Fitting a helical minibinder to an OB domain

The binding site on this OB domain-containing protein poses a mixed chemical problem. Its strands expose aromatic and other nonpolar side chains among polar ones, and its loops are rich in arginine. A binder must cover the greasy surface while making up for the water it strips from charged and hydrogen-bonding groups.

The target sequence is: MKIREIKRGMSGISVEGKIVEKSETRRVRTRYGLRSVADVTIQDDTGSIKLSLWEEKIDSVSIGDRVKVSDAYVTEFRNELQLNIPRSGNLEITEENILEL

The starting design, a helical minibinder of 91 residues, is: GQEEIEEENEATAQAFRYSFDDLIDEGLEDRDNPAALKREAAELFREMAEAARETGYRELLTGAREFHRNLSDLFPVDFDDIYRDFLRRAR

Backbone model:
């Protein structure tokens, strides 16, 4: 689906986009131990959305990659929508950062 | 200083975002156990209320409202009593 179509509370959706921003990795203490997290922004021709990446997924992507998330759900934090990949979901790199003329 | 306080408060808010994200993941995997989901949500909201009182960081109040909405959107479970209890405790 297109990023502009994404609404709070959606689940089980698939979204594609190009990674245009990637935050620093943060270490966050949770009830289940210390976990690594970073946020990326993915963009398509209709808009952009934050995608939170945890643990090994953080280093699997780079700015410029095109990615597809599957079985995602949508939440809101600080009045911004974010896309989340549940344990049943998937992150796939569909096109690596390729320079084009 | 002020920069250090902002970093600690932001780290606290992100820890709760992560905990609620993980709670949602567990609820999505075990949709047949709404009582466990509600019990765990109540624990997180109580912890968040205590943190809000101790730090005075008002973004935790805004965050709790958003977490309540996120849970209510994604699950057919009533979280309103838990959220009202949070508001009473976070004062």
């Amino acid at each position: 689906m297109k990023i502009r179509e994404i609404k709070r509370g959606m689940s089980g959706i698939s979204v594609e986009g190009k990674i245009v921003e990637k935050s620093e990795t943060r270490r966050v203490r949770t009830r289940y131990g210390l976990r690594s997290v970073a946020d990326v922004t993915i963009q398509d021709d209709t808009g952009s959305i934050k995608l939170s990446l945890w643990e090994e997924k953080i280093d699997s992507v780079s700015i410029g990659d095109r990615v597809k998330v599957s079985d995602a759900y949508v939440t809101e934090f600080r009045n911004e929508l974010q896309l989340n990949i549940p344990r049943s979901g998937n992150l796939e790199i569909t096109e690596e950062n390729i320079l084009e003329l | 200083g002020q920069e250090e306080i902002e970093e600690e408060n932001e780290a606290t808010a992100q820890a709760f975002r992560y905990s609620f994200d993980d709670l949602i993941d567990e609820g999505l995997e075990d949709r047949d156990n709404p009582a466990a989901l509600k019990r765990e949500a109540a624990e997180l909201f109580r912890e968040m209320a205590e943190a809000a009182r101790e730090t005075g960081y008002r973004e935790l109040l805004t965050g709790a409202r958003e977490f309540h909405r996120n849970l209510s959107d994604l699950f057919p479970v009533d979280f309103d009593d838990i959220y009202r209890d949070f508001l009473r405790r976070a004062r």

All structures and outcomes here are computed by a predictive model, and none has been confirmed by experiment. Each design adds one mutation to the working design, meaning the best so far, and is compared with it.

The mutation p.Ile24Leu, in the binder's first helix, leaves predicted binding about the same. Leucine rests against target Tyr73 as isoleucine does, suggesting that either isomer can cover this part of the ring. The working design keeps Ile24.

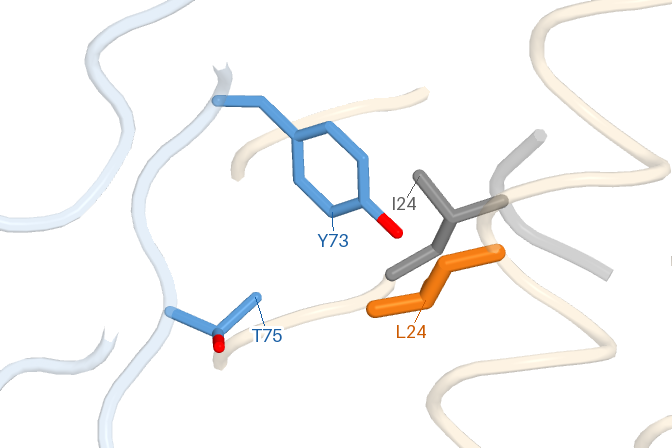
The p.Ile24Leu site, with the old side chain in gray, the new one in orange, and target Tyr73 and Thr75 in blue. Here and below, any dashes link polar atoms that lie close in one sampled model; the text follows the consensus of the predictions, so the two can differ.

A turn earlier, p.Asp21Ile is predicted to strengthen binding greatly. Aspartate makes a backbone hydrogen bond with target Tyr73 and also bonds to target Gln82, whereas isoleucine lies against target Trp54. Binder Tyr18, Ser19 and Asp22 gain hydrogen bonds nearby. A hydrocarbon probably suits this aromatic patch better than a carboxylate, which is costly to remove from water. Ile21 joins the working design.

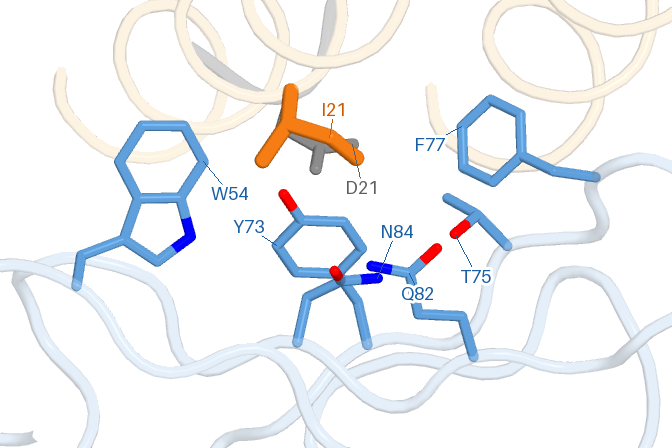
The p.Asp21Ile site among target Trp54, Tyr73, Thr75, Phe77, Gln82 and Asn84.

With p.Tyr18Glu, the design scores below the working design. Tyrosine hydrogen-bonds to target Arg26 and covers target Val28, Val37 and Trp54. Glutamate still touches those nonpolar residues and forms a salt bridge with Arg26, but the charge pair apparently cannot make up for losing a broad ring.

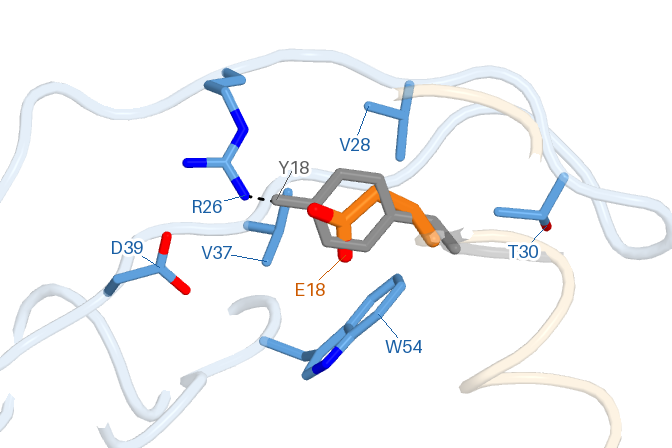
The p.Tyr18Glu site with target Arg26, Val28, Val37 and Trp54.

The mutation p.Ala15Tyr makes the design more likely to bind, by the model. Alanine, on the first helix, only grazes target Arg29, while tyrosine extends along target Arg29, Thr30 and Arg31. Arginine's long chain and flat charged tip both make good partners for an aromatic ring, which may explain the gain. The working design now carries Tyr15 and Ile21.

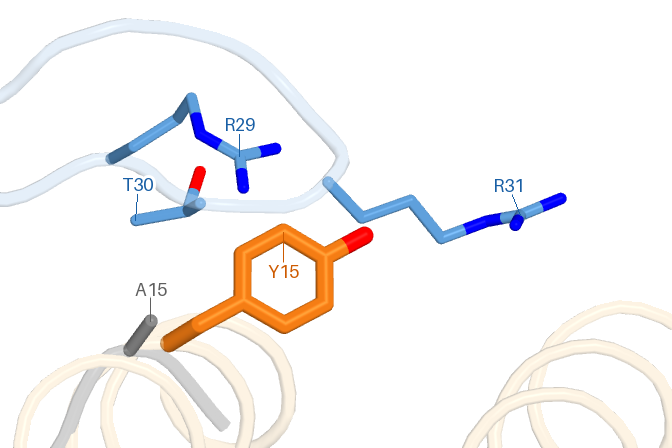
The p.Ala15Tyr site beside target Arg29, Thr30 and Arg31.

At the same position, p.Tyr15Met is predicted to weaken binding. Methionine retains contact with target Arg29 and Thr30 but misses Arg31, and binder Ile21 loses a contact it has with target Thr75 in the working design. A slender, flexible chain seems to cover this stretch less well than a ring.

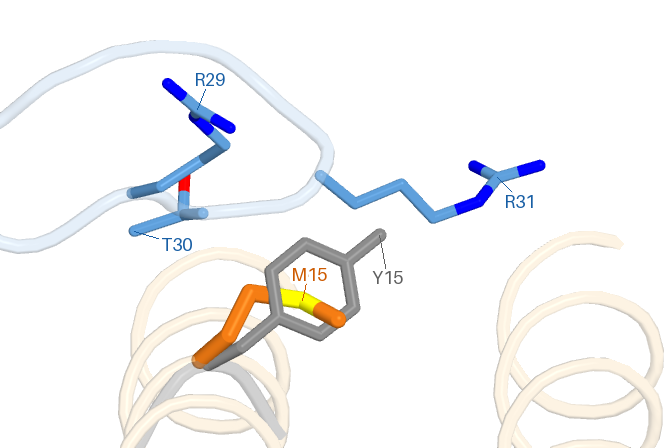
The p.Tyr15Met site beside target Arg29, Thr30 and Arg31.

In the third helix, p.Asn70His scores far below the working design. Histidine preserves asparagine's contact with target Thr75 and its hydrogen bond to the backbone of target Glu76, and also leans against Glu76. Elsewhere, binder Glu66 parts from target Phe77, and binder Ile21 from Thr75. The larger ring may disturb the fit, though the contacts do not fully explain so large a drop.

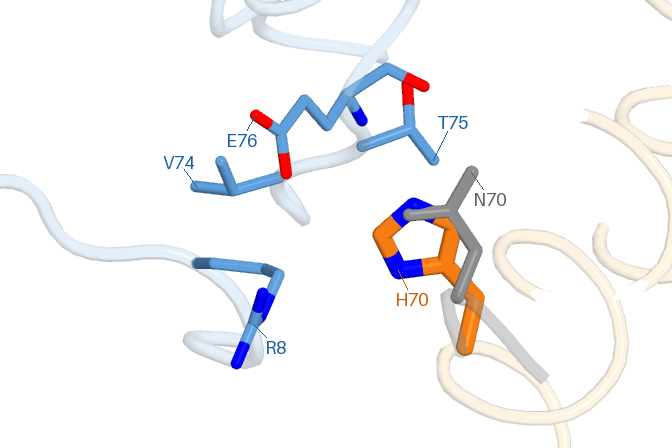
The p.Asn70His site with target Arg8, Val74, Thr75 and Glu76.

The design carrying p.Tyr15Glu is less likely to bind, by the model. Of the target stretch that tyrosine covers, glutamate touches only Arg29, and it forms no salt bridge. Coverage appears to matter more here than an opposite charge.

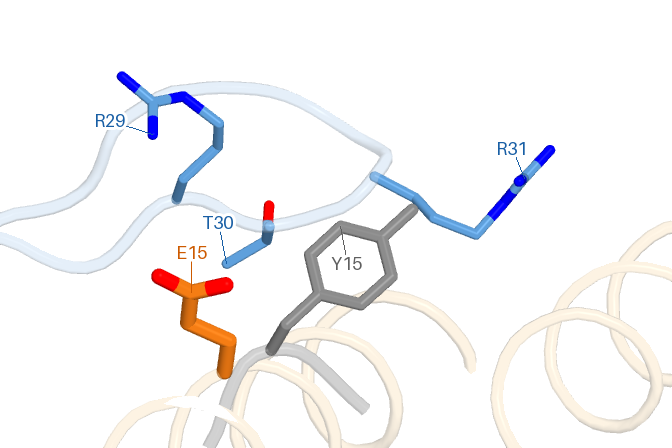
The p.Tyr15Glu site beside target Arg29, Thr30 and Arg31.

One turn along, p.Ser19Gln is predicted to weaken binding. Serine hydrogen-bonds to the backbone of target Arg31, while glutamine bonds to that of target Arg29. Binder Tyr15 loses its hold on target Thr30 and Arg31, so the longer side chain may be crowding its neighbor.

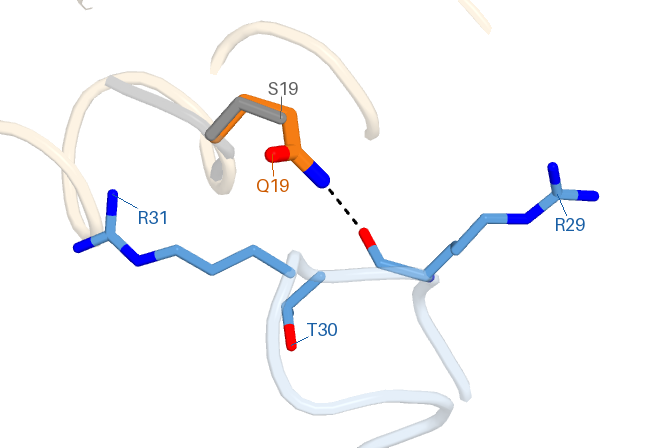
The p.Ser19Gln site with target Arg29, Thr30 and Arg31.

The p.Tyr15Gly design scores below the working design. Glycine merely brushes target Val28, Arg29 and Thr30, giving up the ring's close fit, and it generally makes helices less stable. Like alanine, methionine and glutamate, it fails to reach target Arg31, which may be what sets tyrosine apart.

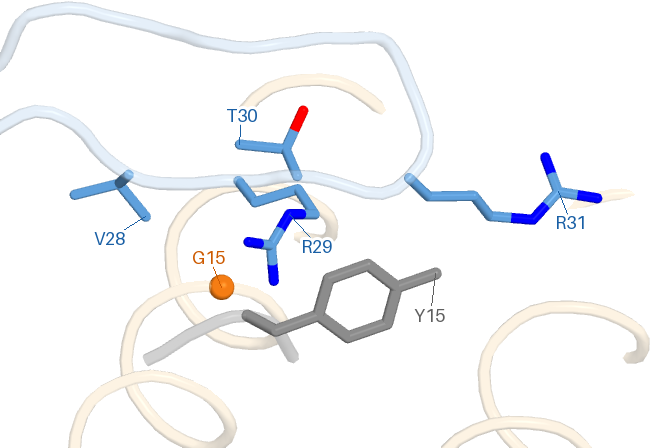
The p.Tyr15Gly site beside target Val28, Arg29, Thr30 and Arg31.

Early in the first helix, p.Glu10Trp is predicted to weaken binding sharply. Glutamate forms a salt bridge with target Arg78, whereas tryptophan finds no lasting partner on the target. The likely cost is a charge pair surrendered for a large ring that adds nothing to the interface.

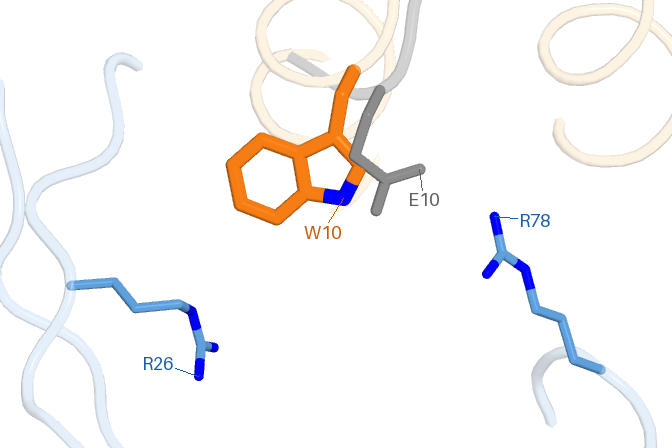
The p.Glu10Trp site with target Arg26 and Arg78.

Reversing a charge in the third helix, p.Glu66Arg makes binding less likely, by the model. Glutamate sits near the like charge of target Glu76, yet fits against Glu76 and Phe77 and hydrogen-bonds to the target backbone at Arg78 and Asn79. Arginine forms a salt bridge with Glu76 and bonds to Asn79, but both it and binder Phe67 lose contact with Phe77. The original fit seems worth more than relief of the repulsion.

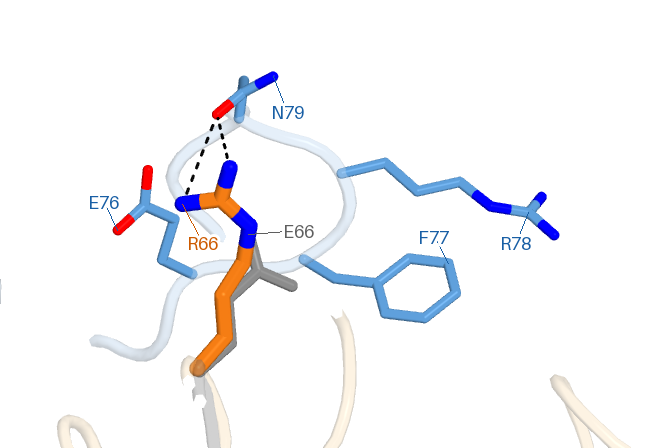
The p.Glu66Arg site with target Glu76, Phe77, Arg78 and Asn79.

With p.Ser19Glu, the design scores far below the working design. Glutamate keeps serine's hydrogen bond to the backbone of target Arg31 and adds contact with target Thr30 and Arg31. However, binder Tyr15 loses Arg31, and binder Ile21 moves from target Trp54 and Thr75 to Phe77. Accommodating the larger residue probably shifts the helix.

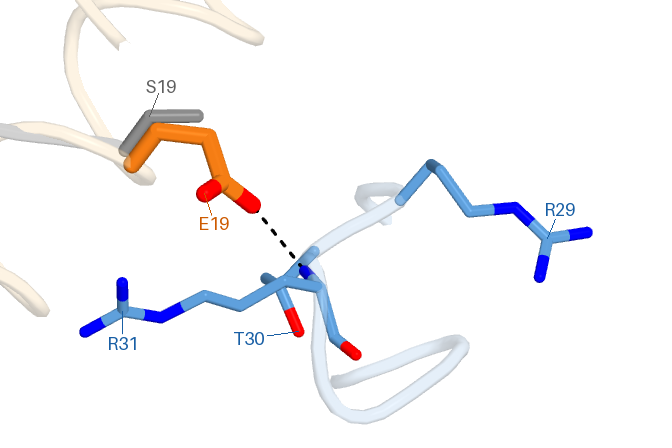
The p.Ser19Glu site with target Arg29, Thr30 and Arg31.

Near the end of the first helix, p.Glu29Trp scores about level with the working design. Tryptophan keeps glutamate's contact with target Arg87 and reaches target Ser88. Binder Asp25 meanwhile trades its hydrogen bond to target Tyr73 for interactions with Arg87, including a salt bridge. Gains and losses may cancel, and Glu29 stays.

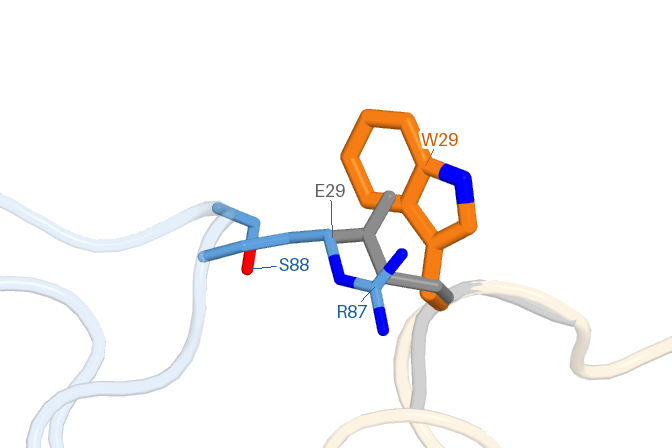
The p.Glu29Trp site beside target Arg87 and Ser88.

The mutation p.Ser19Met is predicted to weaken binding greatly. Methionine lies against target Arg31 and Tyr32 but lacks serine's hydrogen bond, and the salt bridge from binder Glu10 to target Arg78 disappears. Since amide, acidic and nonpolar replacements all fall short, serine's small size is probably what this position needs.

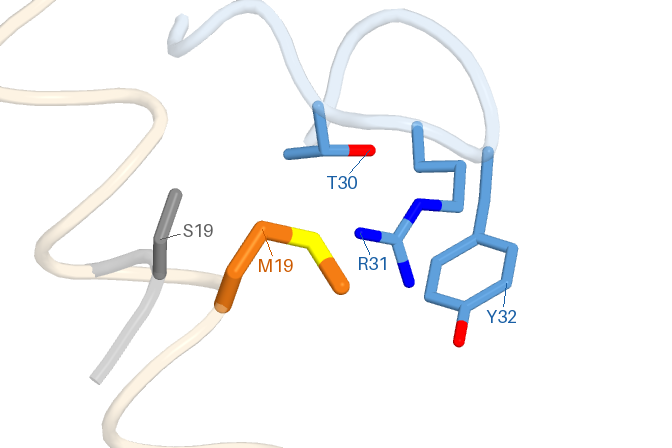
The p.Ser19Met site with target Thr30, Arg31 and Tyr32.

By the model, p.Asp25Leu leaves the design far less likely to bind. Aspartate's hydrogen bond to target Tyr73 gives way to a nonpolar contact with target Pro86, and binder Ile21 slips off target Thr75. This spot on the first helix appears to need a polar partner, a role leucine cannot fill.

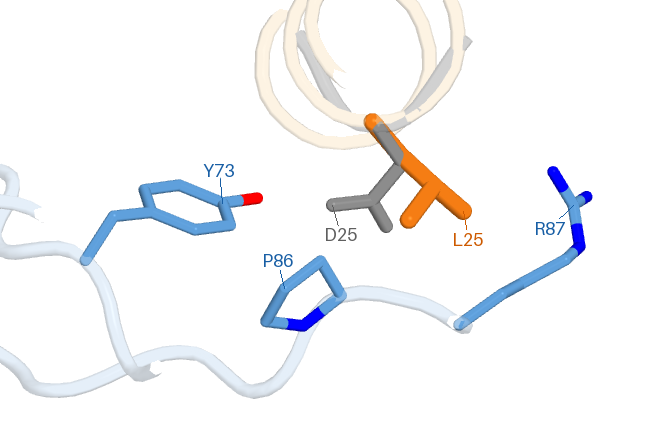
The p.Asp25Leu site with target Tyr73, Pro86 and Arg87.

The p.Arg17Tyr design scores below the working design. Arginine rests on target Phe77 and hydrogen-bonds to target Gln82, despite the nearby positive charge of target Arg26. Tyrosine keeps the Phe77 contact but bonds to target Thr75 instead, and binder Phe67 loses touch with Phe77. These losses may outweigh the benefit of removing a like charge.

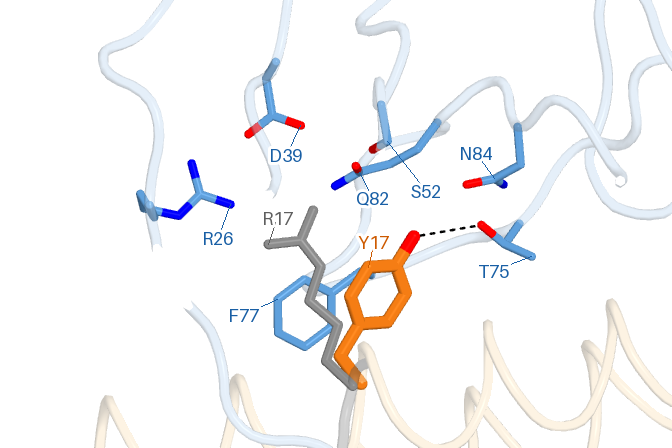
The p.Arg17Tyr site among target Arg26, Thr75, Phe77 and Gln82.

In the second helix, p.Glu40Thr leaves predicted binding essentially unchanged. Threonine gives up glutamate's hydrogen bond to target Tyr32 and scarcely reaches the target. Binder Glu26 takes up a hydrogen bond to the same tyrosine, which may compensate. The working design retains Glu40.

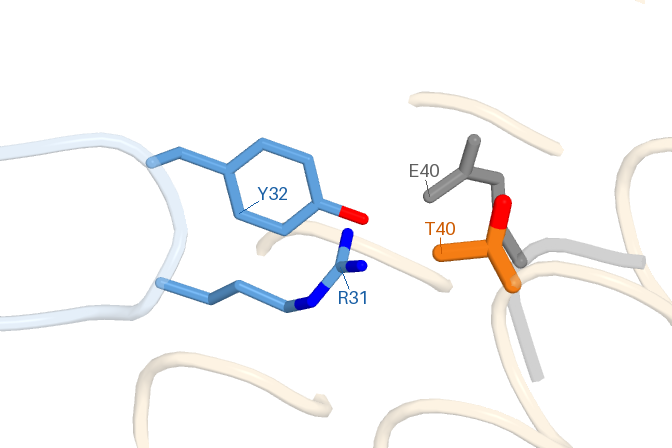
The p.Glu40Thr site beside target Arg31 and Tyr32.

The mutation p.Ile24Phe is predicted to weaken binding. Phenylalanine touches target Tyr73, as isoleucine does, and extends to target Thr75, which binder Ile21 no longer contacts. Given that leucine is tolerated in the starting design, the ring's extra bulk may be intruding on its neighbor.

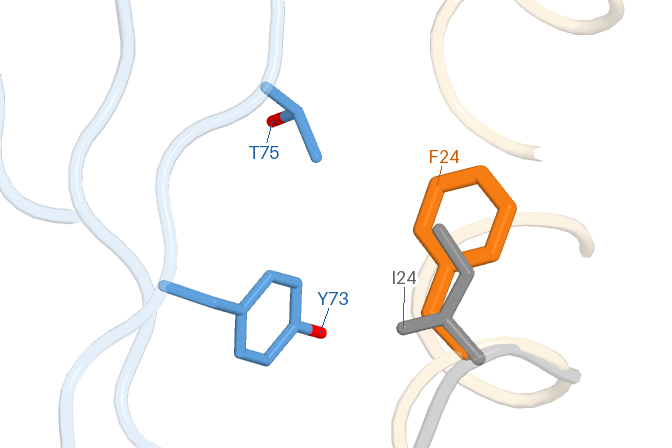
The p.Ile24Phe site with target Tyr73 and Thr75.

With p.Ala13Asp, binding is less likely, by the model. Alanine hardly meets target Arg78, while aspartate forms a salt bridge with it. Binder Glu10 loses its own bridge to that arginine, and binder Ile21 shifts from target Thr75 to Phe77. The new charge pair seems only to replace an existing one while unsettling the first helix's fit.

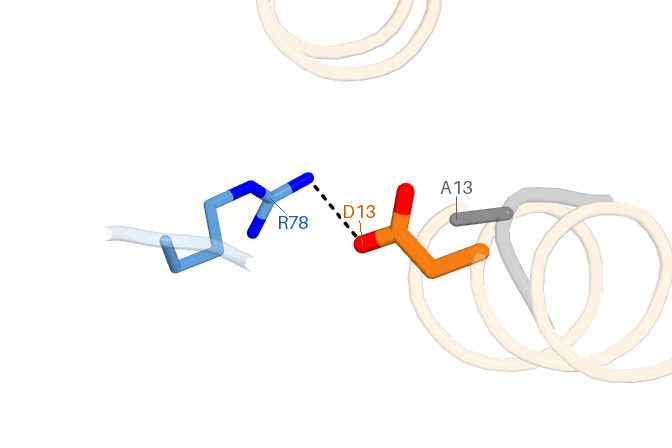
The p.Ala13Asp site beside target Arg78.

The best design overall carries p.Asp21Ile and p.Ala15Tyr. It scores far above the starting design, and its interface is predicted with confidence.

Its sequence is: GQEEIEEENEATAQYFRYSFIDLIDEGLEDRDNPAALKREAAELFREMAEAARETGYRELLTGAREFHRNLSDLFPVDFDDIYRDFLRRAR

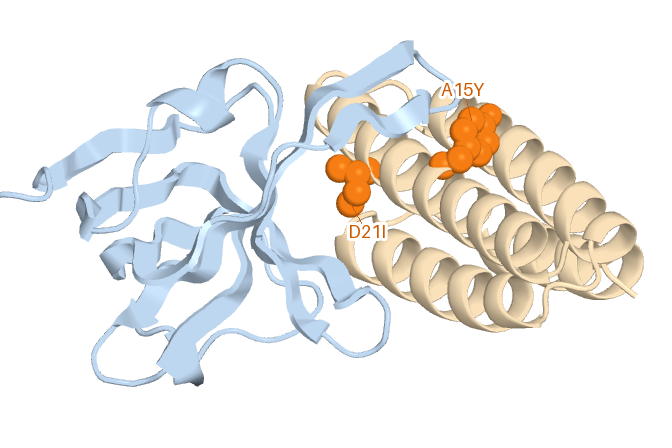
The whole final complex, with the target in pale blue, the binder in pale orange, and the side chains from p.Ala15Tyr and p.Asp21Ile as orange spheres.

For this target, the predictions favor a first helix that lays nonpolar surface across the strands. Binder position 21 does best with a hydrophobic side chain against target Trp54 and Thr75, position 18 with an aromatic ring over target Val28, Val37 and Trp54, and position 15 with a ring spanning target Arg29 to Arg31. Position 24 suits a medium aliphatic residue beside target Tyr73, and position 19 a small hydrogen-bonding one such as serine.

Around that center, the predictions favor specific polar pairings of binder with target: Glu10 with Arg78, Arg17 with Gln82, Asp25 with Tyr73, and, from the third helix, Glu66 and Asn70 with the backbone between Glu76 and Asn79. Binder positions 29 and 40 tolerate the replacements tried. The changes to avoid, by the model, are extra bulk at binder positions 19, 24 and 70, acids in place of the tyrosines at 15 and 18, nonpolar replacements at 10 and 25, and new salt bridges that come at the expense of contacts already in place.